The target is a DUF4411 family protein from Bacteroidales, possibly just one domain of it. The site combines a strand near its C terminus with a neighboring helix that carries both aromatic and charged side chains.

Target sequence: MIGIIDTSSLLAIVRYYLSIKDEAKLLRFLEFKFRYGELILLSSIHGEASKTQKGIILSRMTFLNDKELLTNDTEMLPPAPKKFSNQLDNNFSIPLQKKRLTEELYAQQKEAYMQTGDVKMILYALNNKSLKPIIITEETPQSNDGKLFKKLPVICDFLEIDHISISEWLSSNGVKLSWTHP

The starting design is a 69-residue minibinder: SFEELVERLFEEFAREQREEERRAREAERAARGSRRGRRGGHYPRLTFSPEALVAIAEGLVMELRRALQ

Co-folded model of the target and the binder:
Amino acid sequence: MIGIIDTSSLLAIVRYYLSIKDEAKLLRFLEFKFRYGELILLSSIHGEASKTQKGIILSRMTFLNDKELLTNDTEMLPPAPKKFSNQLDNNFSIPLQKKRLTEELYAQQKEAYMQTGDVKMILYALNNKSLKPIIITEETPQSNDGKLFKKLPVICDFLEIDHISISEWLSSNGVKLSWTHP
Amino acid sequence: SFEELVERLFEEFAREQREEERRAREAERAARGSRRGRRGGHYPRLTFSPEALVAIAEGLVMELRRALQ
Repeated sequence: MIGIIDTSSLLAIVRYYLSIKDEAKLLRFLEFKFRYGELILLSSIHGEASKTQKGIILSRMTFLNDKELLTNDTEMLPPAPKKFSNQLDNNFSIPLQKKRLTEELYAQQKEAYMQTGDVKMILYALNNKSLKPIIITEETPQSNDGKLFKKLPVICDFLEIDHISISEWLSSNGVKLSWTHP
Repeated sequence: SFEELVERLFEEFAREQREEERRAREAERAARGSRRGRRGGHYPRLTFSPEALVAIAEGLVMELRRALQ
């Protein structure tokens, strides 16, 4: 089983975990999970993370600057390209947003979407099903944000790709953040 | 090499010391700022299962083996 981590979950680590006693153990734990292949950091996600909130992710998790930990995704293709393209058009696009675009503008936005971290994580999972991939993200299926394509959890559910939050992933791997409410 | 492993361990200790110092300052500020409102001493904490601690230890062993080759 491998975890494919999203920028939102990397940021959640920084925000909620890296200011607590024993964070150094967590950093080594994470480093080894990446180094020995249980966590996957796609090069597109690394690029997003490097720019997020003035680079706080890579400055707090400096081991992520080691390029040996990255998985290249620049030329990754879906297993059934025609089927995936049709699914984008018919199952993952939001009809109201699609209706507001010319055919040319839709095609441009679809091509740009294909290069996003969300799609790269989906493609990696589809190409590596035998490894029992799980996508780690903080995105929820709610929120209409004016985007052309559906939220990552919704697409994962349609494609039968497992997904969880970083807190759930850490807990299932024996690392828990605990406290009682004040 | 062994020298590289030792340098990495020293870098790890130095990183841990800086983070411990930062956490100590944050905990001190939080304790001062919430002294009256704090009940039961409930702070967020990380706990590691035996399996998670073994995973860290196994990673350190493999790091050492690579350095000795």

All structures and binding outcomes here come from computational prediction, and none has been measured experimentally.

At the start, the binder's short strand pairs with the target's strand, with backbone hydrogen bonds from binder Arg45, Thr47 and Ser49 to target Ser178, Lys176 and Gly174, respectively. The binder's second helix lies across target Lys25, Arg28, Phe29, Phe32 and Tyr36. Each variant below makes replacements in the best binder so far, the incumbent, and is compared with it.

The first variant pairs p.Ile56Val with p.Gly59Pro and is strongly disfavored by the calculation. No reliable pose emerges. In the incumbent, Ile56 rests on target Lys25 and Phe29, while Gly59 only grazes target Phe32 and Tyr36. Valine shortens the side chain, and proline removes a backbone hydrogen bond donor within the second helix, so either could be responsible.

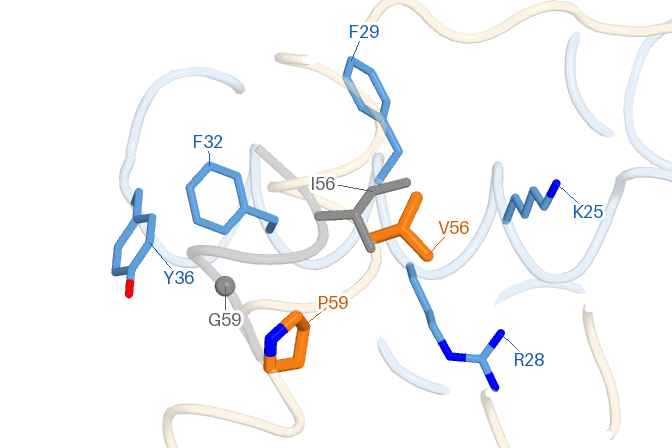
Replacements p.Ile56Val and p.Gly59Pro near target Lys25, Phe29 and Phe32, with old side chains in gray, new ones in orange and target residues in blue. Throughout, dashed lines are the polar contacts of just the one model drawn; only those that persist from model to model count as bonds in the text.

Combining p.Glu19Arg and p.Leu46Gln is expected to reduce affinity sharply, and the binder cannot be placed with confidence. Binder Glu19 has no stable contact to lose, whereas Leu46 sits against target Tyr17, Leu26 and Leu177. A polar amide in that hydrophobic patch is the likelier culprit, although the replacements are not separated.

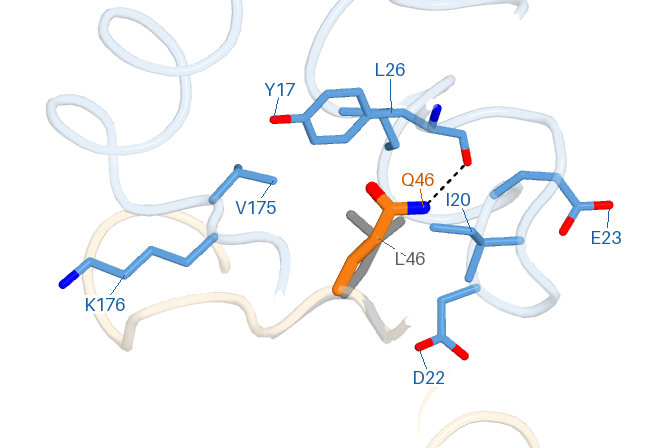
Replacement p.Leu46Gln among target Tyr17, Ile20 and Leu26.

The calculation also heavily disfavors p.Glu16Asn, p.Pro44Val, p.Leu46Gln and p.Phe48Ala together, finding no dependable pose. Binder Glu16 makes no lasting contact, but Pro44 meets target Ile20 and Trp179, and Phe48 meets target Lys25, Leu26 and Val175. With Leu46 changed too, the strand probably loses too much of its nonpolar face.

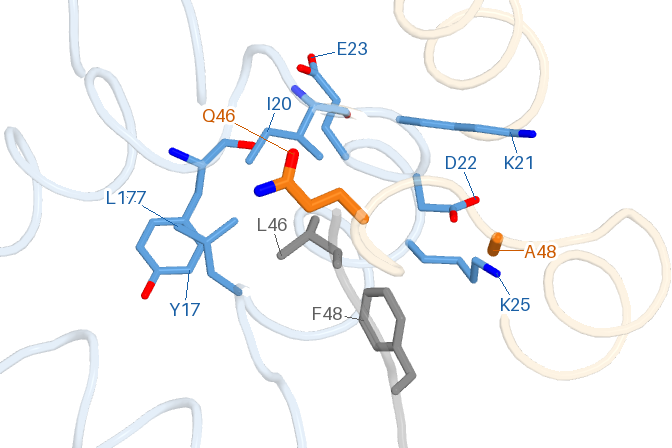
Replacements p.Leu46Gln and p.Phe48Ala laid onto the earlier pose, near target Tyr17, Lys25 and Leu177.

With p.Glu26Asp and p.Leu60Ile, predicted affinity is essentially unchanged. Binder position 26 stays clear of the target, and Ile60 touches target Phe32 as leucine does. Both replacements preserve the side chain's general chemistry, and the starting design remains the incumbent.

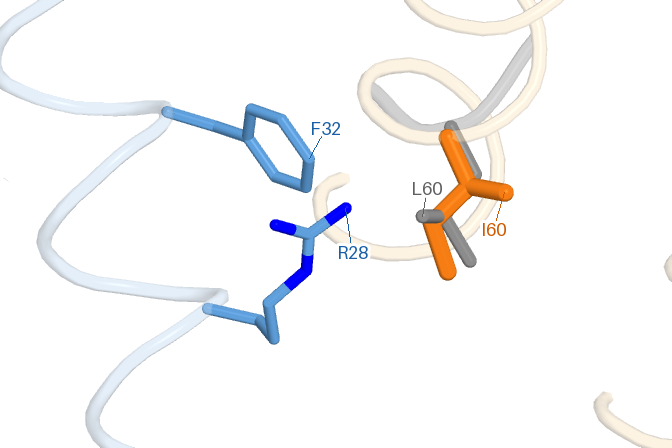
Replacement p.Leu60Ile beside target Arg28 and Phe32.

A variant carrying p.Glu12Gly and p.Leu53Gln is expected to reduce affinity greatly. It yields no trustworthy pose, which the contacts do not explain: binder Glu12 has no regular partner, and Leu53 only brushes target Lys25. Glycine may loosen the first helix, or glutamine may disturb the binder's own core.

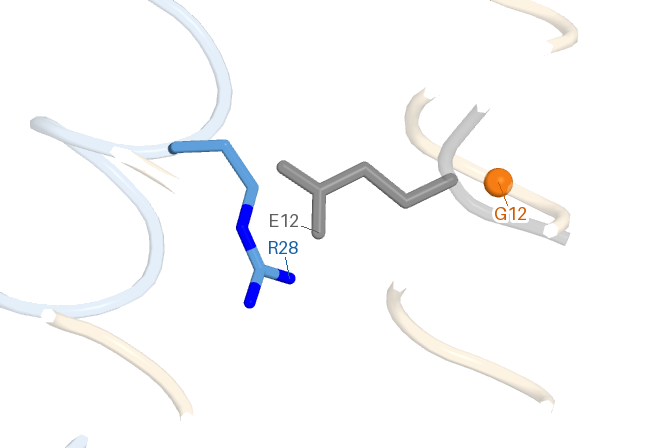
Replacement p.Glu12Gly laid onto the earlier pose, with target Arg28.

The set p.Arg22Asp, p.His42Tyr, p.Leu46His and p.Phe48Val is strongly disfavored, again without a credible pose. In the incumbent, Arg22 is off the interface and His42 leans on target Thr180. Plausibly, the more polar histidine at 46 and the smaller valine at 48 fit poorly around target Leu26, but no single replacement can be blamed.

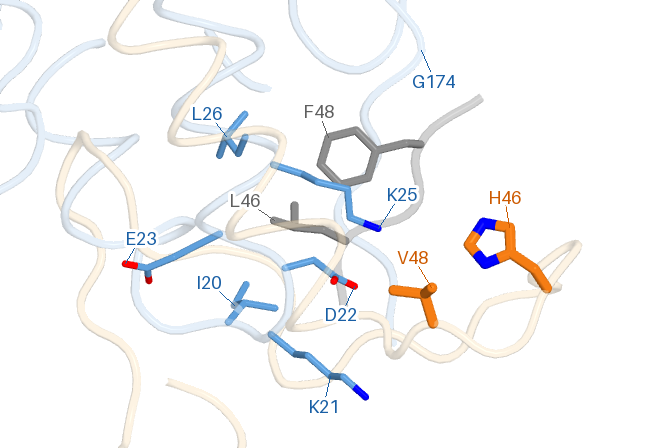
Replacements p.Leu46His and p.Phe48Val laid onto the earlier pose, near target Ile20, Lys25 and Leu26.

Together, p.His42Pro and p.Gly59Ile are expected to enhance affinity, and this variant becomes the incumbent. Pro42 contacts target Trp179, while binder Tyr43 takes over the packing against target Thr180. Where glycine offered almost nothing, Ile59 lies against target Arg28, Glu31 and Phe32.

The second helix's contacts shift as well. Binder Ala55 gains target Phe32 and Ile56 gains target Arg28, while Ala52, Leu60 and Met62 lose target Gly174, Phe32 and Tyr36, respectively. Filling the space at 59 with a nonpolar side chain is an appealing explanation, but a stiffer loop at 42 could also contribute.

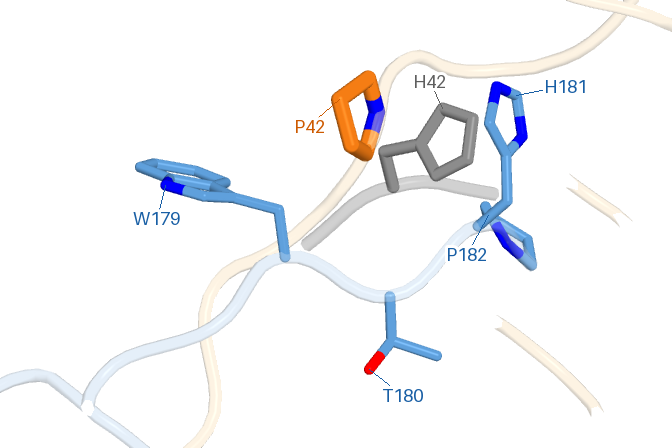
Replacement p.His42Pro beside target Trp179, Thr180 and His181.

On its own, p.Arg45Tyr is favored by the calculation and is carried forward. The backbone hydrogen bond to target Ser178 persists, and packing extends from target Thr180 alone to Ser178 and Trp179 as well. Tyrosine suits strands, and its flat ring probably covers this surface better than a flexible arginine. The binder's first helix also engages: Glu20 forms a salt bridge with target Lys21, and Ala24 and Ala27 reach target Thr180 and His181.

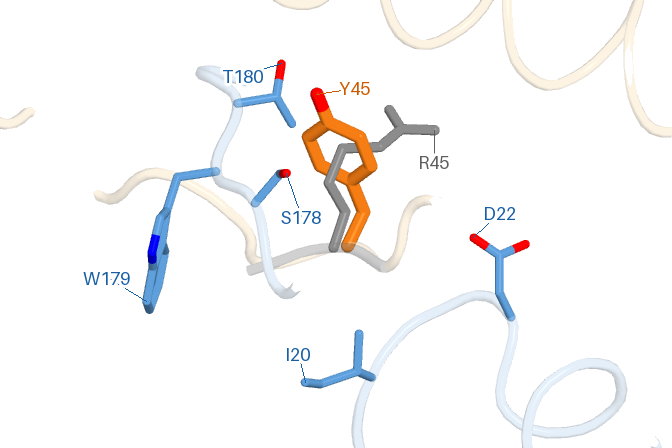
Replacement p.Arg45Tyr against target Ser178, Trp179 and Thr180.

Introducing p.Tyr43Arg and p.Met62Glu leaves expected affinity about where it is, so neither is kept. Arg43 gives up tyrosine's packing on target Thr180 and Pro182, but retains the main-chain pairing with Thr180 and adds further hydrogen bonding there. Glu62 loses methionine's current contact with target Arg35 and forms no stable salt bridge in return. These peripheral packing contacts appear dispensable.

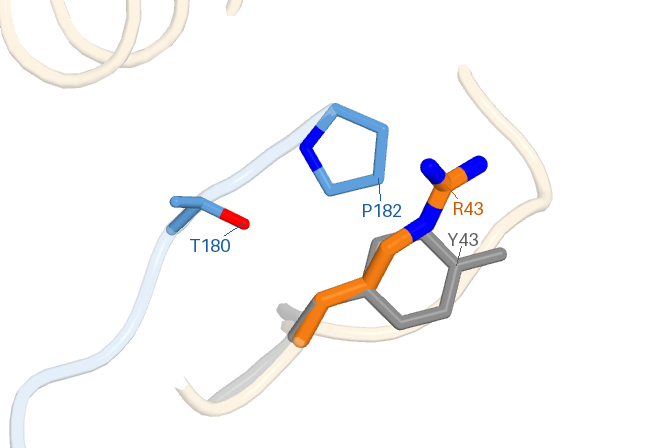
Replacement p.Tyr43Arg next to target Thr180 and Pro182.

For p.Ile59Leu with p.Leu60Phe, the calculation points to a large reduction in affinity. The contacts offer little explanation: Leu59 still meets target Arg28, Glu31 and Phe32, and Phe60 still meets target Arg28. Farther away, binder Ala27 loses target His181 and Tyr43 loses target Pro182. Altered branching at 59 or extra bulk at 60 may spoil the fit.

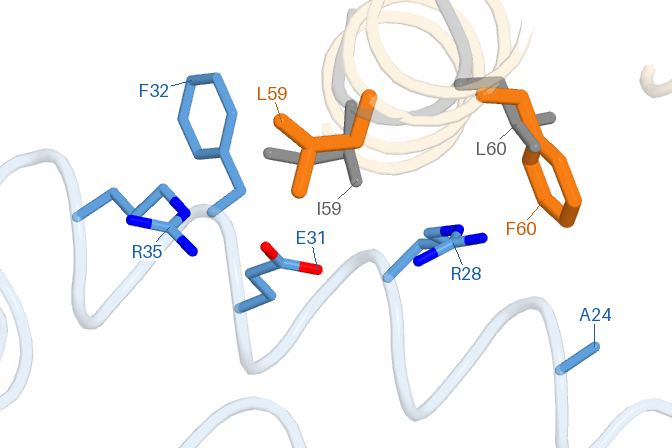
Replacements p.Ile59Leu and p.Leu60Phe facing target Arg28, Glu31 and Phe32.

The combination of p.Glu28Ile, p.Glu58Val, p.Leu60Ala and p.Leu68Ala is expected to enhance affinity, making it the new incumbent. Binder Ile28 settles on target Thr180 and His181, where glutamate only skimmed His181. Val58 keeps the contact with target Phe32 but puts an uncharged side chain against the ring, which may suit it better. Ala60 still reaches target Arg28, and position 68 stays off the interface. Binder Ala24 and Ala27 lose their target contacts. The gain belongs to the group as a whole.

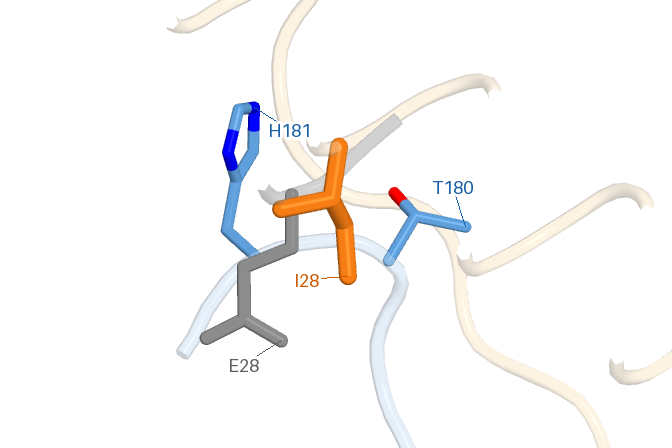
Replacement p.Glu28Ile beside target Thr180 and His181.

Tried alone, p.Tyr43Arg is neither favored nor disfavored, and tyrosine stays. Hydrogen bonding to target Thr180 survives, although binder positions 43 and 28 both stop packing against it. This suggests that position 43 contributes mainly through its backbone.

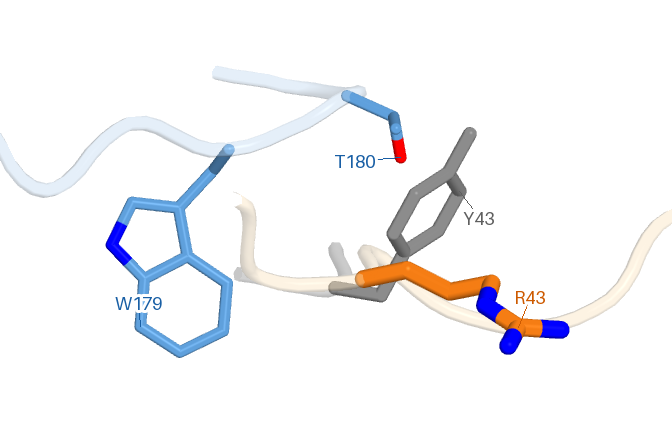
Replacement p.Tyr43Arg near target Trp179 and Thr180.

Making p.Ile59Phe alongside p.Glu63Gln is expected to reduce affinity substantially. Phe59 keeps isoleucine's partners and spreads to target Arg35 and Tyr36, while Gln63 trades the salt bridge with target Arg28 for a hydrogen bond. Binder Tyr43 loses packing on target Thr180, and Leu46 loses target Val175. The ring may be too bulky, the charge pair may matter, or both. Neither the wider reach nor relief from the like charge of target Glu31 compensates.

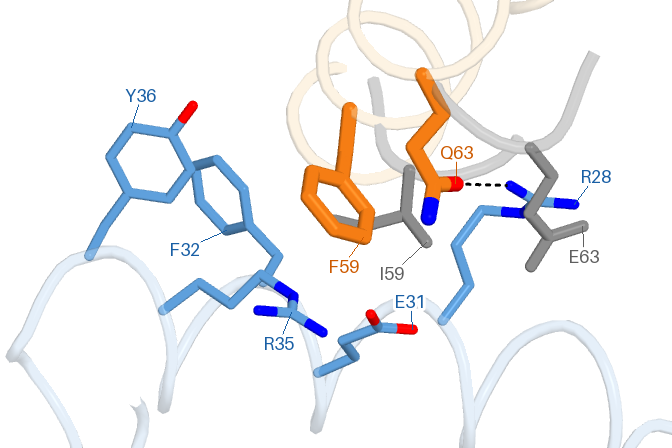
Replacements p.Ile59Phe and p.Glu63Gln with target Arg28, Glu31, Phe32, Arg35 and Tyr36.

The charge reversal p.Arg23Glu makes no appreciable difference to predicted affinity and is not adopted. It removes a positive charge near target Lys21, but the glutamate finds no lasting partner. Any repulsion there seems to cost little.

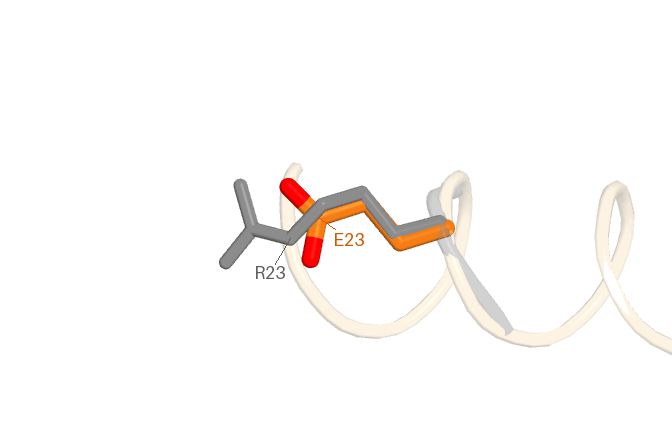
Replacement p.Arg23Glu, with no target residue close enough to be drawn.

The calculation is similarly indifferent to p.Glu21Leu, so the incumbent stands. Neither side chain holds a contact at this position in the binder's first helix, leaving leucine no target surface to cover.

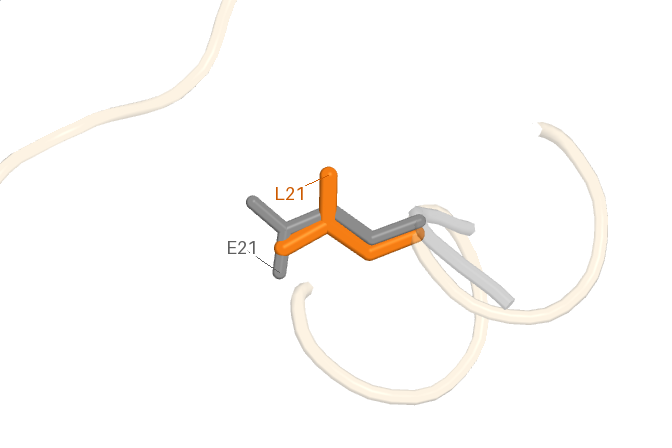
Replacement p.Glu21Leu, too far from the target for any of its residues to appear.

With p.Ile28Ala, expected affinity holds roughly level, and isoleucine is retained. Binder Ala28 still touches target His181, and Ala24 picks up the contact with target Thr180. Isoleucine's bulk is therefore unlikely to explain the earlier group's gain, though removing glutamate here could still have helped.

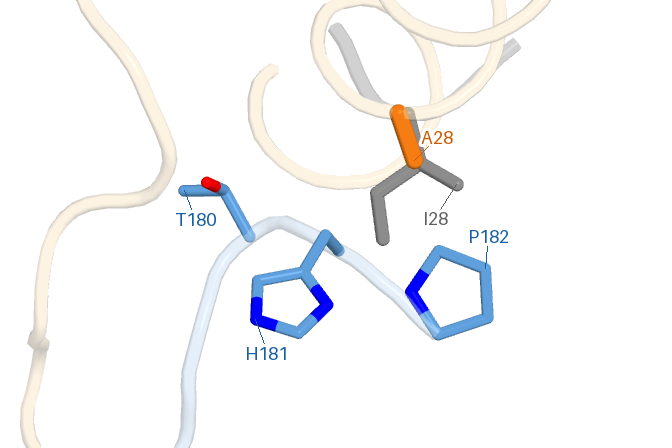
Replacement p.Ile28Ala near target Thr180, His181 and Pro182.

A variant with p.Phe13His, p.Glu20Asp, p.Tyr43Arg and p.Phe48Leu is strongly disfavored by the calculation. His13 barely reaches target Lys25, on which phenylalanine rests. Leu48 keeps target Lys25 and Val175 but loses Leu26, and binder Leu46 loses target Tyr17 and Leu26. Asp20 forms a salt bridge with target Lys21, which does not rescue the variant. Since Arg43 is neutral alone and keeps its hydrogen bonds here, weaker packing after the loss of the phenylalanines is the likeliest cause.

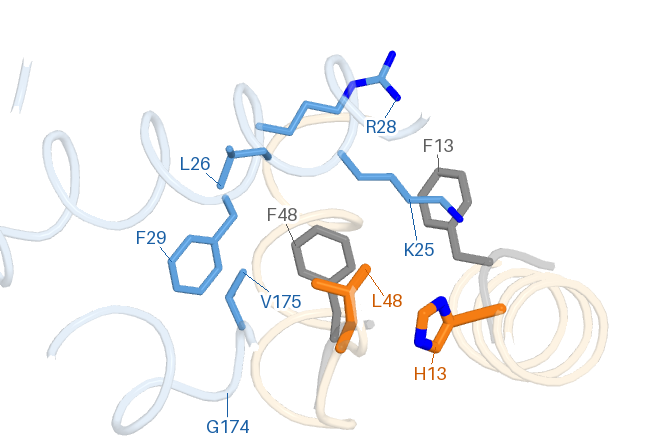
Replacements p.Phe48Leu and p.Phe13His around target Lys25, Leu26, Phe29 and Val175.

Pairing p.Arg32Trp with p.Phe48Gly is expected to reduce affinity severely, and no convincing pose is found. In the incumbent, Arg32 lies against target Pro182 at the edge of the site. Glycine at 48 removes the ring that covers target Lys25, Leu26 and Val175 and makes the strand more flexible. That probably dominates, though tryptophan's effect is not isolated.

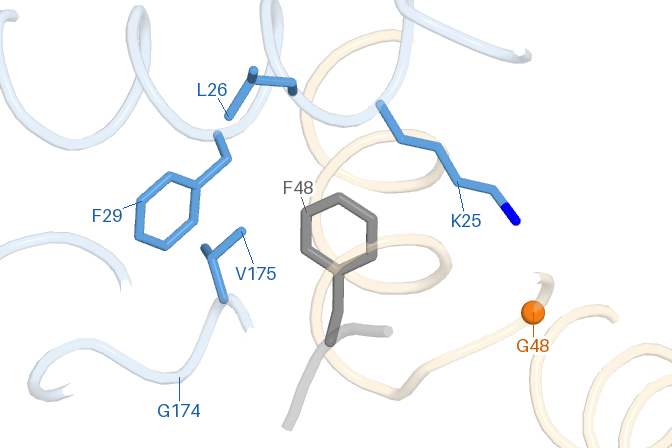
Replacement p.Phe48Gly laid onto the earlier pose, near target Lys25, Leu26 and Val175.

The best design overall carries p.Glu28Ile, p.His42Pro, p.Arg45Tyr, p.Glu58Val, p.Gly59Ile, p.Leu60Ala and p.Leu68Ala. It has a confidently modelled interface and is expected to enhance affinity greatly relative to the start.

Its sequence is: SFEELVERLFEEFAREQREEERRAREAIRAARGSRRGRRGGPYPYLTFSPEALVAIAVIAVMELRRAAQ

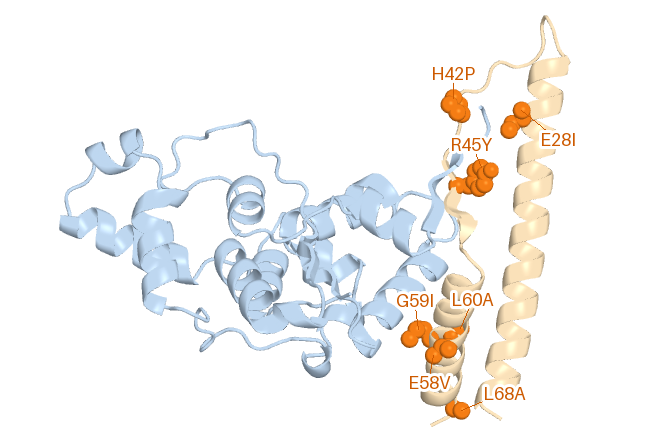
The whole final complex, with the target in pale blue, the binder in pale orange and side chains that differ from the start as orange spheres.

The predictions favor a binder that pairs its backbone with the target from Gly174 to Thr180 and supports that pairing with nonpolar side chains. Binder Pro44 covers target Ile20 and Trp179, while Leu46 and Phe48 fill the patch around target Leu26 and Val175. Every variant that makes 46 polar or shrinks 48 is strongly disfavored, although each includes other replacements. Tyrosine at binder position 45, lying over target Ser178 to Thr180, is the one gain traced to a single replacement.

Against the target's helix, the favored arrangement has binder Ile56 on target Phe29, Val58 and Ile59 on target Phe32, and Glu63 paired with target Arg28. Alanine suffices at binder position 60. Proline, leucine or phenylalanine at 59, phenylalanine at 60, and glycine at 12 with glutamine at 53 all occur only in disfavored combinations and are best avoided. Binder positions 21, 23, 28 and 43 tolerate the single replacements tried, so the calculations put the priority on strand pairing and well-fitted nonpolar packing, ahead of charge adjustments at the rim.